# Side-chain changes in a minibinder against a DUF4262 protein

The target, a DUF4262 domain-containing protein from Actinomycetes: MKVLCVGTTGADAPAEFLRLSGNRPEARFNITLGREYYVHAMALWASGLGVLVIDDTGKPNWKPLGIFEVVDPRLPANWGFAELDPTAYVRALWGYPTLVRDIGHHDQLINRSRSAFAVMKQESEGFQLDSPPAR

The starting design, a minibinder of 91 residues: MRKKIIKLVENLLKQVEKFMKHYSDDEFDILNFKLKLLKSKLEKGEFTADSLDALKEALAELEEVAEANGIDFSVKDVEGYGDVDYDYFNR

Structure prediction before any mutation:
């Protein structure tokens, strides 16, 4: 899945996301308006659907889907699905095999562990091979 | 040790929330969320080597994000920093 950035601040996100996540409307996401990003995973939060992108910091970070426009809806063939504990801050995950099979991996992504990033990049490498010509 | 880490995480949250009053960088929002998650897990009794690793990474990240925003800050100035045994699971 590939998305186009159409919003860069909390104020550009859906109002429900702001209300439920506690994010500030003035918060600036480290993403660039009009740039395309590959989606490496999806999560269902109480605040709505989130996507995992490598943002302009070079780190995998979760962003609300509502600041993006989907330009390629195709999902990788190796993606799975996991339903999580109903009391967890995230209810469901879609993504590469380690994300949906290893309960600890999602938390390591939240903590921005280097080893977790390496696993994510390795299991998502097929997306990069299908990328359009460099811009 | 778990209680000392919870107290440090609470003080780190106060510091991050203070920075969020003046700085728009969402890296502070990300730190705020991960610290709240760590606190919640510790309060439920989930205390492992991963808990200390998450704490160490959060400490390093807070200094990095502060520096990126021109803030002169050290985690050593946060109350409770010195009370935590960062090698607790290596004894």
């Amino acid at each position: 899945m590939k998305v186009l950035c159409v919003g860069t601040t909390g104020a550009d996100a859906p109002a429900e996301f702001l209300r439920l996540s506690g994010n500030r409307p003035e918060a600036r996401f480290n993403i660039t308006l009009g740039r395309e990003y590959y989606v490496h995973a999806m999560a269902l939060w109480a605040s709505g659907l989130g996507v995992l992108v490598i943002d302009d910091t070079g780190k995998p970070n979760w962003k609300p889907l509502g600041i993006f426009e989907v330009v390629d809806p195709r999902l990788p063939a190796n993606w799975g699905f996991a339903e999580l504990d109903p009391t967890a801050y995230v209810r469901a995950l879609w993504g590469y095999p380690t994300l949906v099979r290893d309960i600890g991996h999602h938390d390591q992504l939240i903590n921005r562990s280097r080893s977790a990033f390496a696993v994510m990049k390795q299991e998502s490498e097929g997306f990069q091979l299908d990328s359009p010509p460099a811009r | 040790m778990r209680k000392k880490i919870i107290k440090l995480v609470e003080n780190l949250l106060k510091q991050v929330e203070k920075f969020m009053k003046h700085y728009s960088d969402d890296e502070f929002d990300i730190l705020n969320f991960k610290l709240k998650l760590l606190k919640s897990k510790l309060e439920k009794g989930e205390f492992t080597a991963d808990s200390l690793d998450a704490l160490k990474e959060a400490l390093a990240e807070l200094e990095e994000v502060a520096e990126a925003n021109g803030i002169d800050f050290s985690v050593k100035d946060v109350e409770g920093y010195g009370d935590v045994d960062y090698d607790y699971f290596n004894r």

The target site includes a loop running through Arg24, Arg28 and Asn30, a nonpolar patch at Tyr89 and Ile110, and a polar region around Asp107, Asn111 and Arg112. The binder meets it mainly with helix 2 and the preceding loop, helped by helices 1 and 3.

All structures and outcomes here are computed, and none has been measured in an assay. Each variant makes one change to the incumbent, the best design so far, and is compared with it.

## Asp29Glu

What does a longer acid do at position 29 in helix 2?

Asp29Glu ranks far lower than the starting design. The original aspartate forms a salt bridge with the target's Arg24. Glutamate keeps the charge, but the variant cannot be placed reliably on the target, so no new contacts explain the drop.

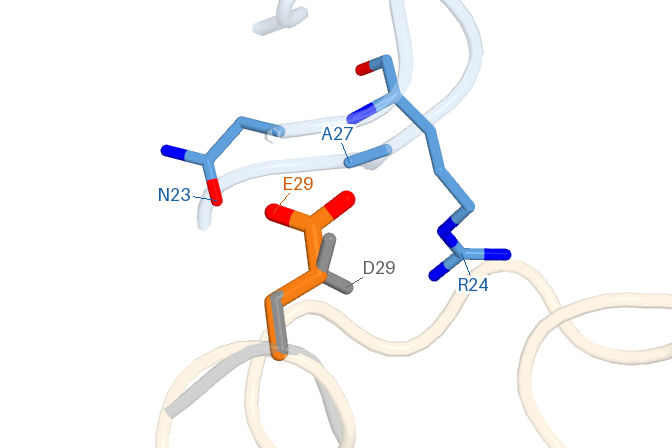
Asp29Glu laid onto the incumbent's pose, with the old side chain gray, the new one orange, and target Asn23, Arg24 and Ala27 blue. The close-ups each come from a single predicted structure, whose polar contacts are dashed; the description keeps to bonds found in a majority of the models.

## Glu61Leu

How does leucine fare at position 61 in helix 3?

The calculation strongly disfavors Glu61Leu. Glutamate lies against the target's Arg112 and pairs with its charge. Leucine cannot form that salt bridge, which may be why the variant has no dependable pose.

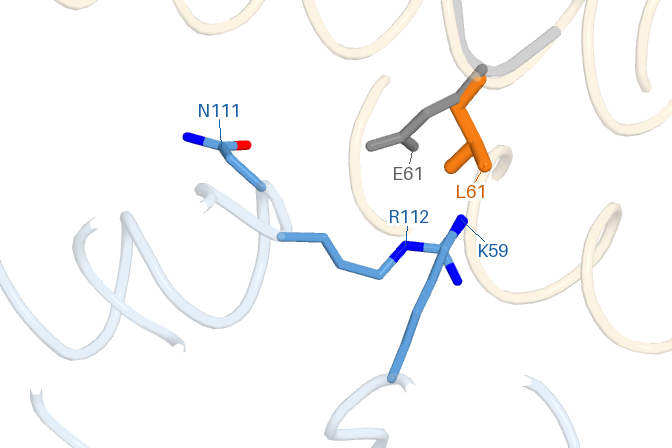
Glu61Leu overlaid on the incumbent's pose, near target Lys59, Asn111 and Arg112.

## Glu27Met

What if position 27 in helix 2 becomes neutral?

Glu27Met scores far below the incumbent. Glutamate sits close to a like charge, the target's Asp55, but also forms a salt bridge with its Arg112. The variant's placement is uncertain, though losing the attraction probably outweighs any relief from repulsion.

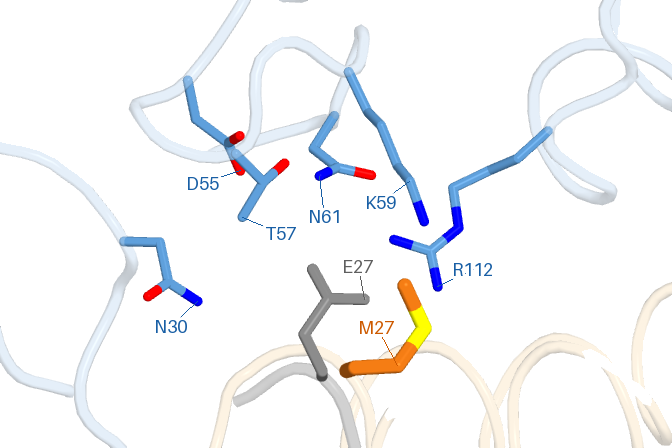
Glu27Met set on the incumbent's pose, near target Asp55, Lys59, Asn61 and Arg112.

## Ser24Val

How does the loop before helix 2 respond to valine?

The predicted effect of Ser24Val is strongly negative. Serine takes part in backbone hydrogen bonds with the target's Arg24 and Arg28, while the variant yields no trustworthy complex. A bulkier, branched side chain may disturb this close approach.

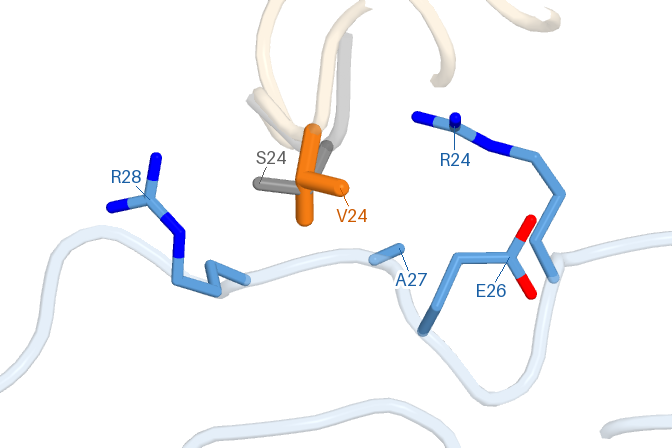
Ser24Val superimposed on the incumbent's pose, beside target Arg24 and Arg28.

## Ser24Glu

And what about glutamate in the same place?

Ser24Glu also ranks far lower. Again, no reliable pose shows whether the backbone bonds survive. The target's nearby Glu26 might repel an acid, but the valine result suggests a shared difficulty in fitting larger residues here.

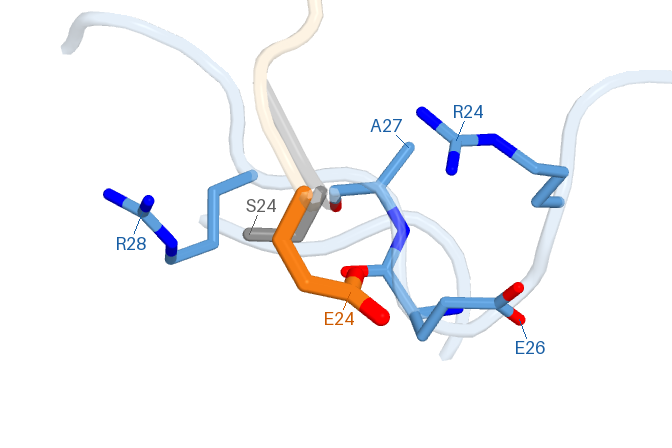
Ser24Glu laid onto the incumbent's pose, beside target Arg24, Glu26 and Arg28.

## Lys41Tyr

What happens with an aromatic ring at position 41 in helix 2?

Lys41Tyr is heavily disfavored. Lysine forms a salt bridge with the target's Asp107, a pairing that neutral tyrosine cannot supply. That loss is a plausible cause, although the variant's binding geometry is unresolved.

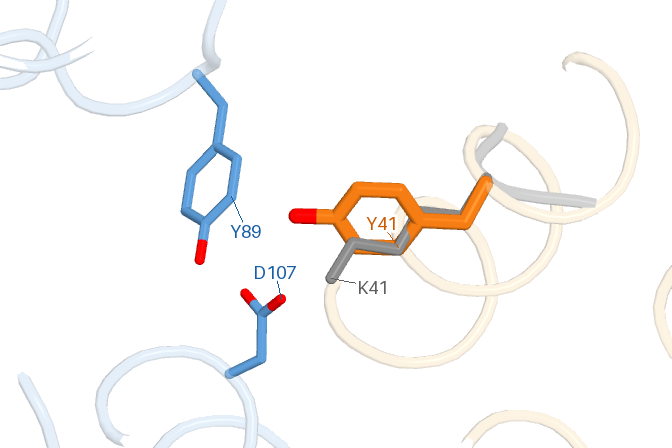
Lys41Tyr overlaid on the incumbent's pose, near target Tyr89 and Asp107.

## Phe33Ile

How does isoleucine compare with phenylalanine at position 33 in helix 2?

Phe33Ile scores far below the incumbent. The ring rests on the target's Tyr89 and Ile110, and without it no convincing pose emerges. Isoleucine is also nonpolar, so reach and shape probably matter here.

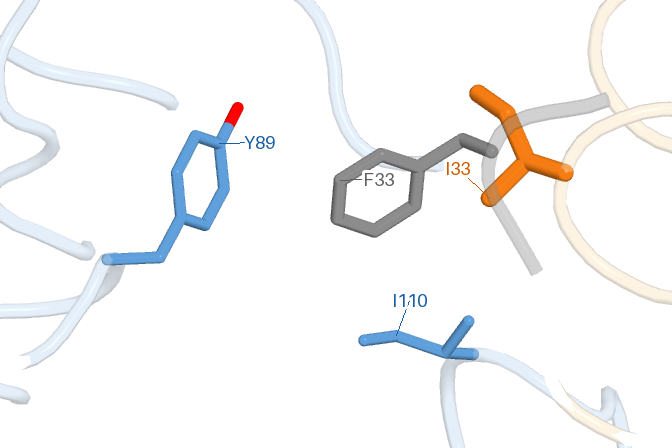
Phe33Ile with target Tyr89 and Ile110.

## Ile30Gln

What does an amide bring to position 30 in helix 2?

Ile30Gln ranks about level with the incumbent and is not kept. Isoleucine only grazes the target's Asn61, Lys63 and Arg112, whereas glutamine hydrogen-bonds to Asn61. The gain may be offset elsewhere: the binder's Asp25, Asp26 and Lys34 lose hydrogen bonds to the target's Arg24, Asn30 and Asn111, respectively.

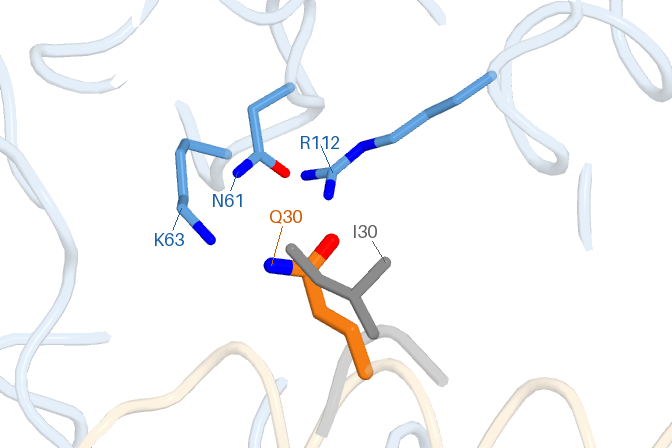
Ile30Gln with target Asn61, Lys63 and Arg112.

## Glu61Tyr

What is the effect of tyrosine at position 61?

For Glu61Tyr the predicted effect is large and negative. A ring can in principle stack against arginine, but this variant settles into no reliable pose. As with leucine, the missing salt bridge to the target's Arg112 is a likely reason.

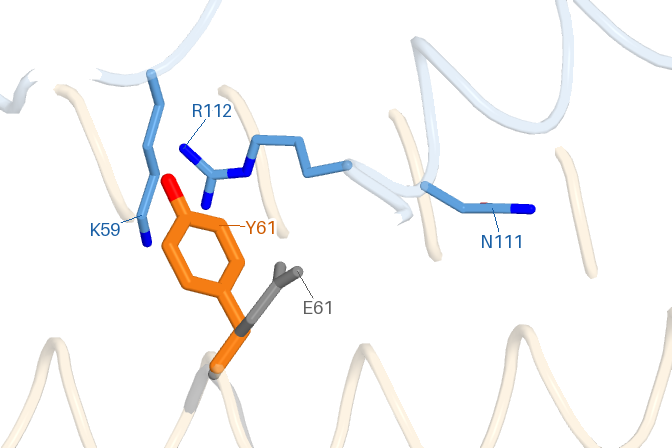
Glu61Tyr set on the incumbent's pose, near target Lys59, Asn111 and Arg112.

## Glu57Asn

How does a shorter, neutral side chain fare at position 57 in helix 3?

Glu57Asn ranks higher and becomes the incumbent. Glutamate makes only marginal contact with the target's Asn111 and Arg112, while asparagine hydrogen-bonds to the Asn111 backbone. An amide can donate a hydrogen bond where a carboxylate cannot, which may explain the gain. Elsewhere, binder Phe33 gains contact with target Trp45, and binder Asp25 loses a backbone hydrogen bond with target Arg24.

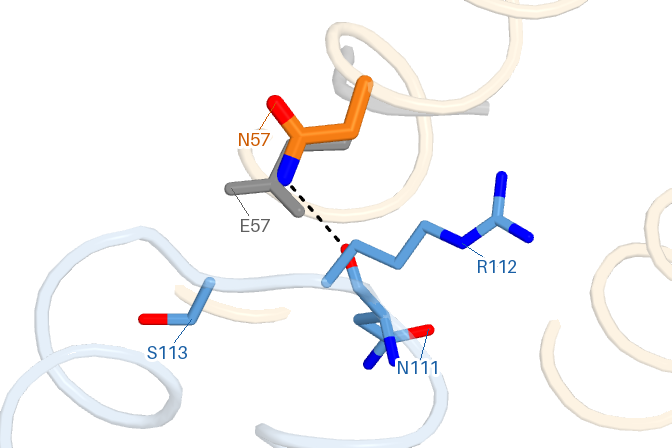
Glu57Asn with target Asn111, Arg112 and Ser113.

## Phe33Gly

What follows when glycine takes position 33?

Phe33Gly falls far below the new incumbent. It removes the ring that now meets the target's Trp45, Tyr89 and Ile110, and the binder's placement becomes uncertain. Lost packing is the likely cause, and glycine may also loosen helix 2.

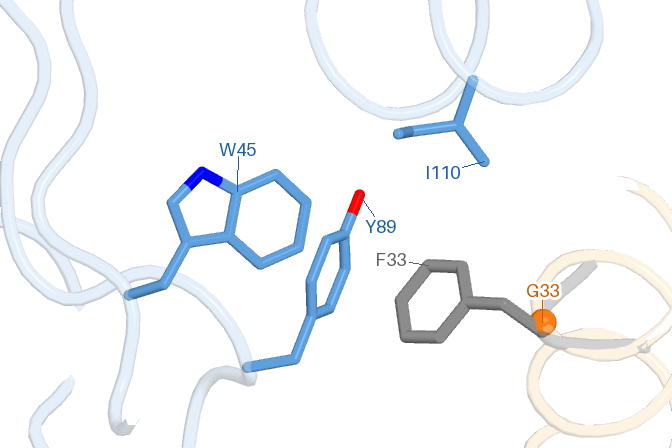
Phe33Gly laid onto the incumbent's pose, near target Trp45, Tyr89 and Ile110.

## Glu61Asp

Does the length of the acid at position 61 matter?

Glu61Asp leaves the ranking essentially unchanged, so glutamate stays. Aspartate gives up packing against the target's Arg112 but forms salt bridges with both Arg112 and Lys59, while binder Glu27 gains contact with target Thr57. Beside the leucine and tyrosine results, this suggests that charge matters more than length.

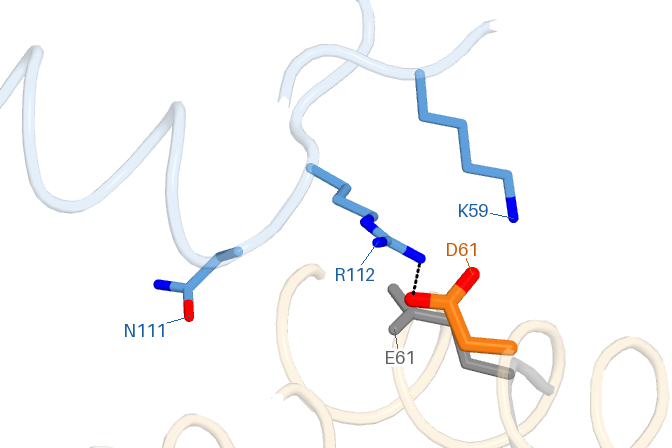
Glu61Asp with target Lys59, Asn111 and Arg112.

## Glu27Arg

What does reversing the charge at position 27 do?

Glu27Arg is strongly disfavored by the calculation. In this incumbent, glutamate hydrogen-bonds to the target's Asn61 and pairs with its Arg112, despite lying near its Asp55. The variant has no credible pose, but together with methionine it suggests that the target's basic residues set the preference here.

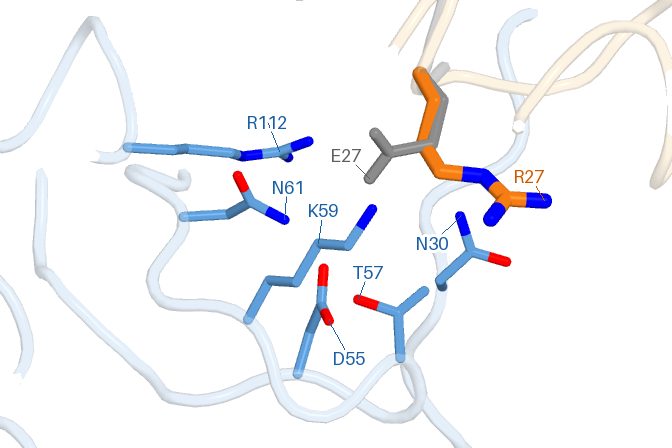
Glu27Arg overlaid on the incumbent's pose, near target Asp55, Lys59, Asn61 and Arg112.

## Lys34Arg

How does arginine compare with lysine at position 34 in helix 2?

Lys34Arg scores above the incumbent and is carried forward with Glu57Asn. Lysine leans on the target's Asn111. Arginine instead lies against Ile110 and Arg112 and hydrogen-bonds to the Ile110 backbone. Both sit near the positive charge of Arg112, so the broader guanidinium group may simply fit better.

Elsewhere, binder Glu27 gains contact with target Thr57 and a salt bridge to target Lys59, which binder Glu64 relinquishes. Binder Asn57 also comes to rest against target Arg112.

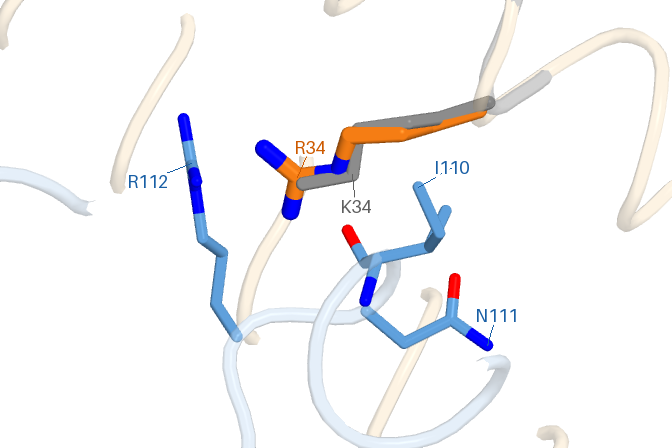
Lys34Arg with target Ile110, Asn111 and Arg112.

## Asp29Glu on Glu57Asn + Lys34Arg

What does glutamate at position 29 do in this background?

Here the predicted effect of Asp29Glu is positive, and the variant becomes the incumbent. Glutamate keeps the salt bridge to the target's Arg24, adds a hydrogen bond to that residue's backbone and reaches the neighboring Asn23. The same change ranks far lower in the starting design. Perhaps the two retained changes steady a pose in which the extra length is useful, though their separate roles are untested.

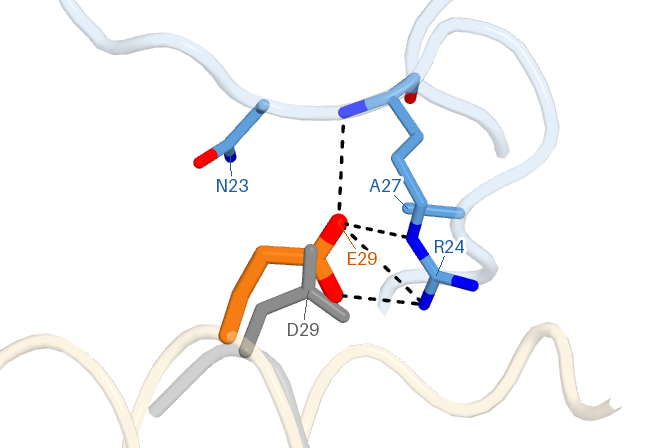
Asp29Glu with target Asn23, Arg24 and Ala27.

## Phe33Arg

How does a long, charged side chain fare at position 33?

Phe33Arg ranks lower. Arginine hydrogen-bonds to the target's Asn23 but gives up the ring's contacts with Trp45, Tyr89 and Ile110, apparently a poor exchange. Nearby packing shifts too: binder Glu29 moves from target Asn23 to Arg24, binder Leu37 leaves target Tyr89, and binder Leu37 and Lys41 press against target Asp107.

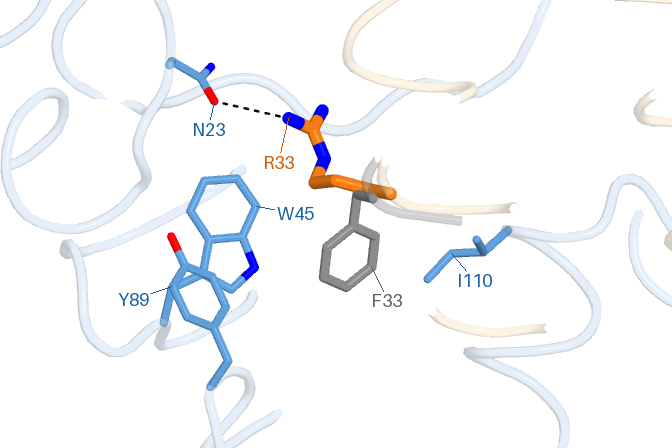
Phe33Arg with target Asn23, Trp45, Tyr89 and Ile110.

## Arg34Ala

What if position 34 is small and uncharged?

Arg34Ala scores below the incumbent. Alanine still touches the target's Ile110 and removes the like charge beside Arg112, but it loses the backbone hydrogen bond and the packing against Arg112. Binder Phe33 also parts from target Trp45. New contacts from binder Ile30 to target Arg112 and from binder Leu37 to target Ile110 seem not to compensate.

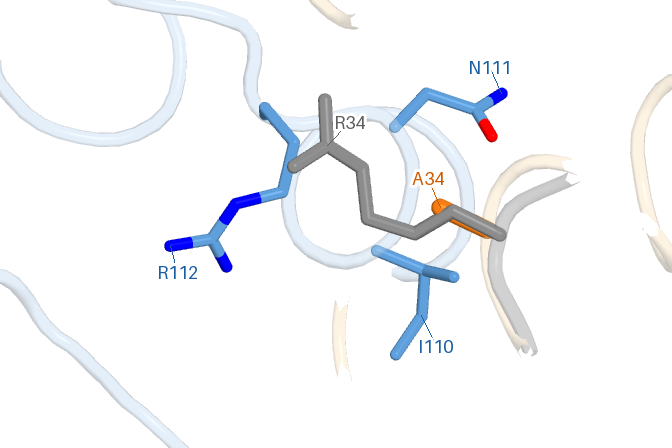
Arg34Ala with target Ile110, Asn111 and Arg112.

## Glu57Asn + Lys34Arg + Asp29Glu

The best design of the series carries these three changes, ranks far higher than the start and has a confidently predicted interface.

Its sequence: MRKKIIKLVENLLKQVEKFMKHYSDDEFEILNFRLKLLKSKLEKGEFTADSLDALKNALAELEEVAEANGIDFSVKDVEGYGDVDYDYFNR

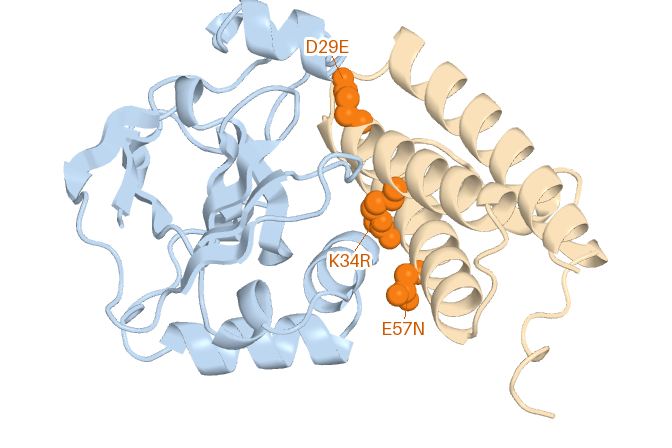
The final complex, with the target pale blue, the binder pale orange, and the side chains from Glu57Asn + Lys34Arg + Asp29Glu as orange spheres.

## What this target wants from a binder

The predictions favor phenylalanine at binder position 33, covering the target's Trp45, Tyr89 and Ile110. Around it they favor complementary charges: glutamate at 27 and either acid at 61 facing the target's Lys59 and Arg112, and lysine at 41 facing its Asp107.

They also favor hydrogen bonds to the target's backbone, which all three retained changes make: binder Asn57 to target Asn111 and Arg112, binder Arg34 to target Ile110, and binder Glu29 to target Arg24. Glu29 is favored with the other two in place and strongly disfavored alone. The binder's Ser24 and Asp26 pair with the backbone of target Arg28, although Asp26 is never varied. Position 30 accepts isoleucine or glutamine.

The calculation disfavors larger residues at 24, loss of the acid at 27 or 61, tyrosine at 41, alanine at 34, and every tested replacement of the ring at 33.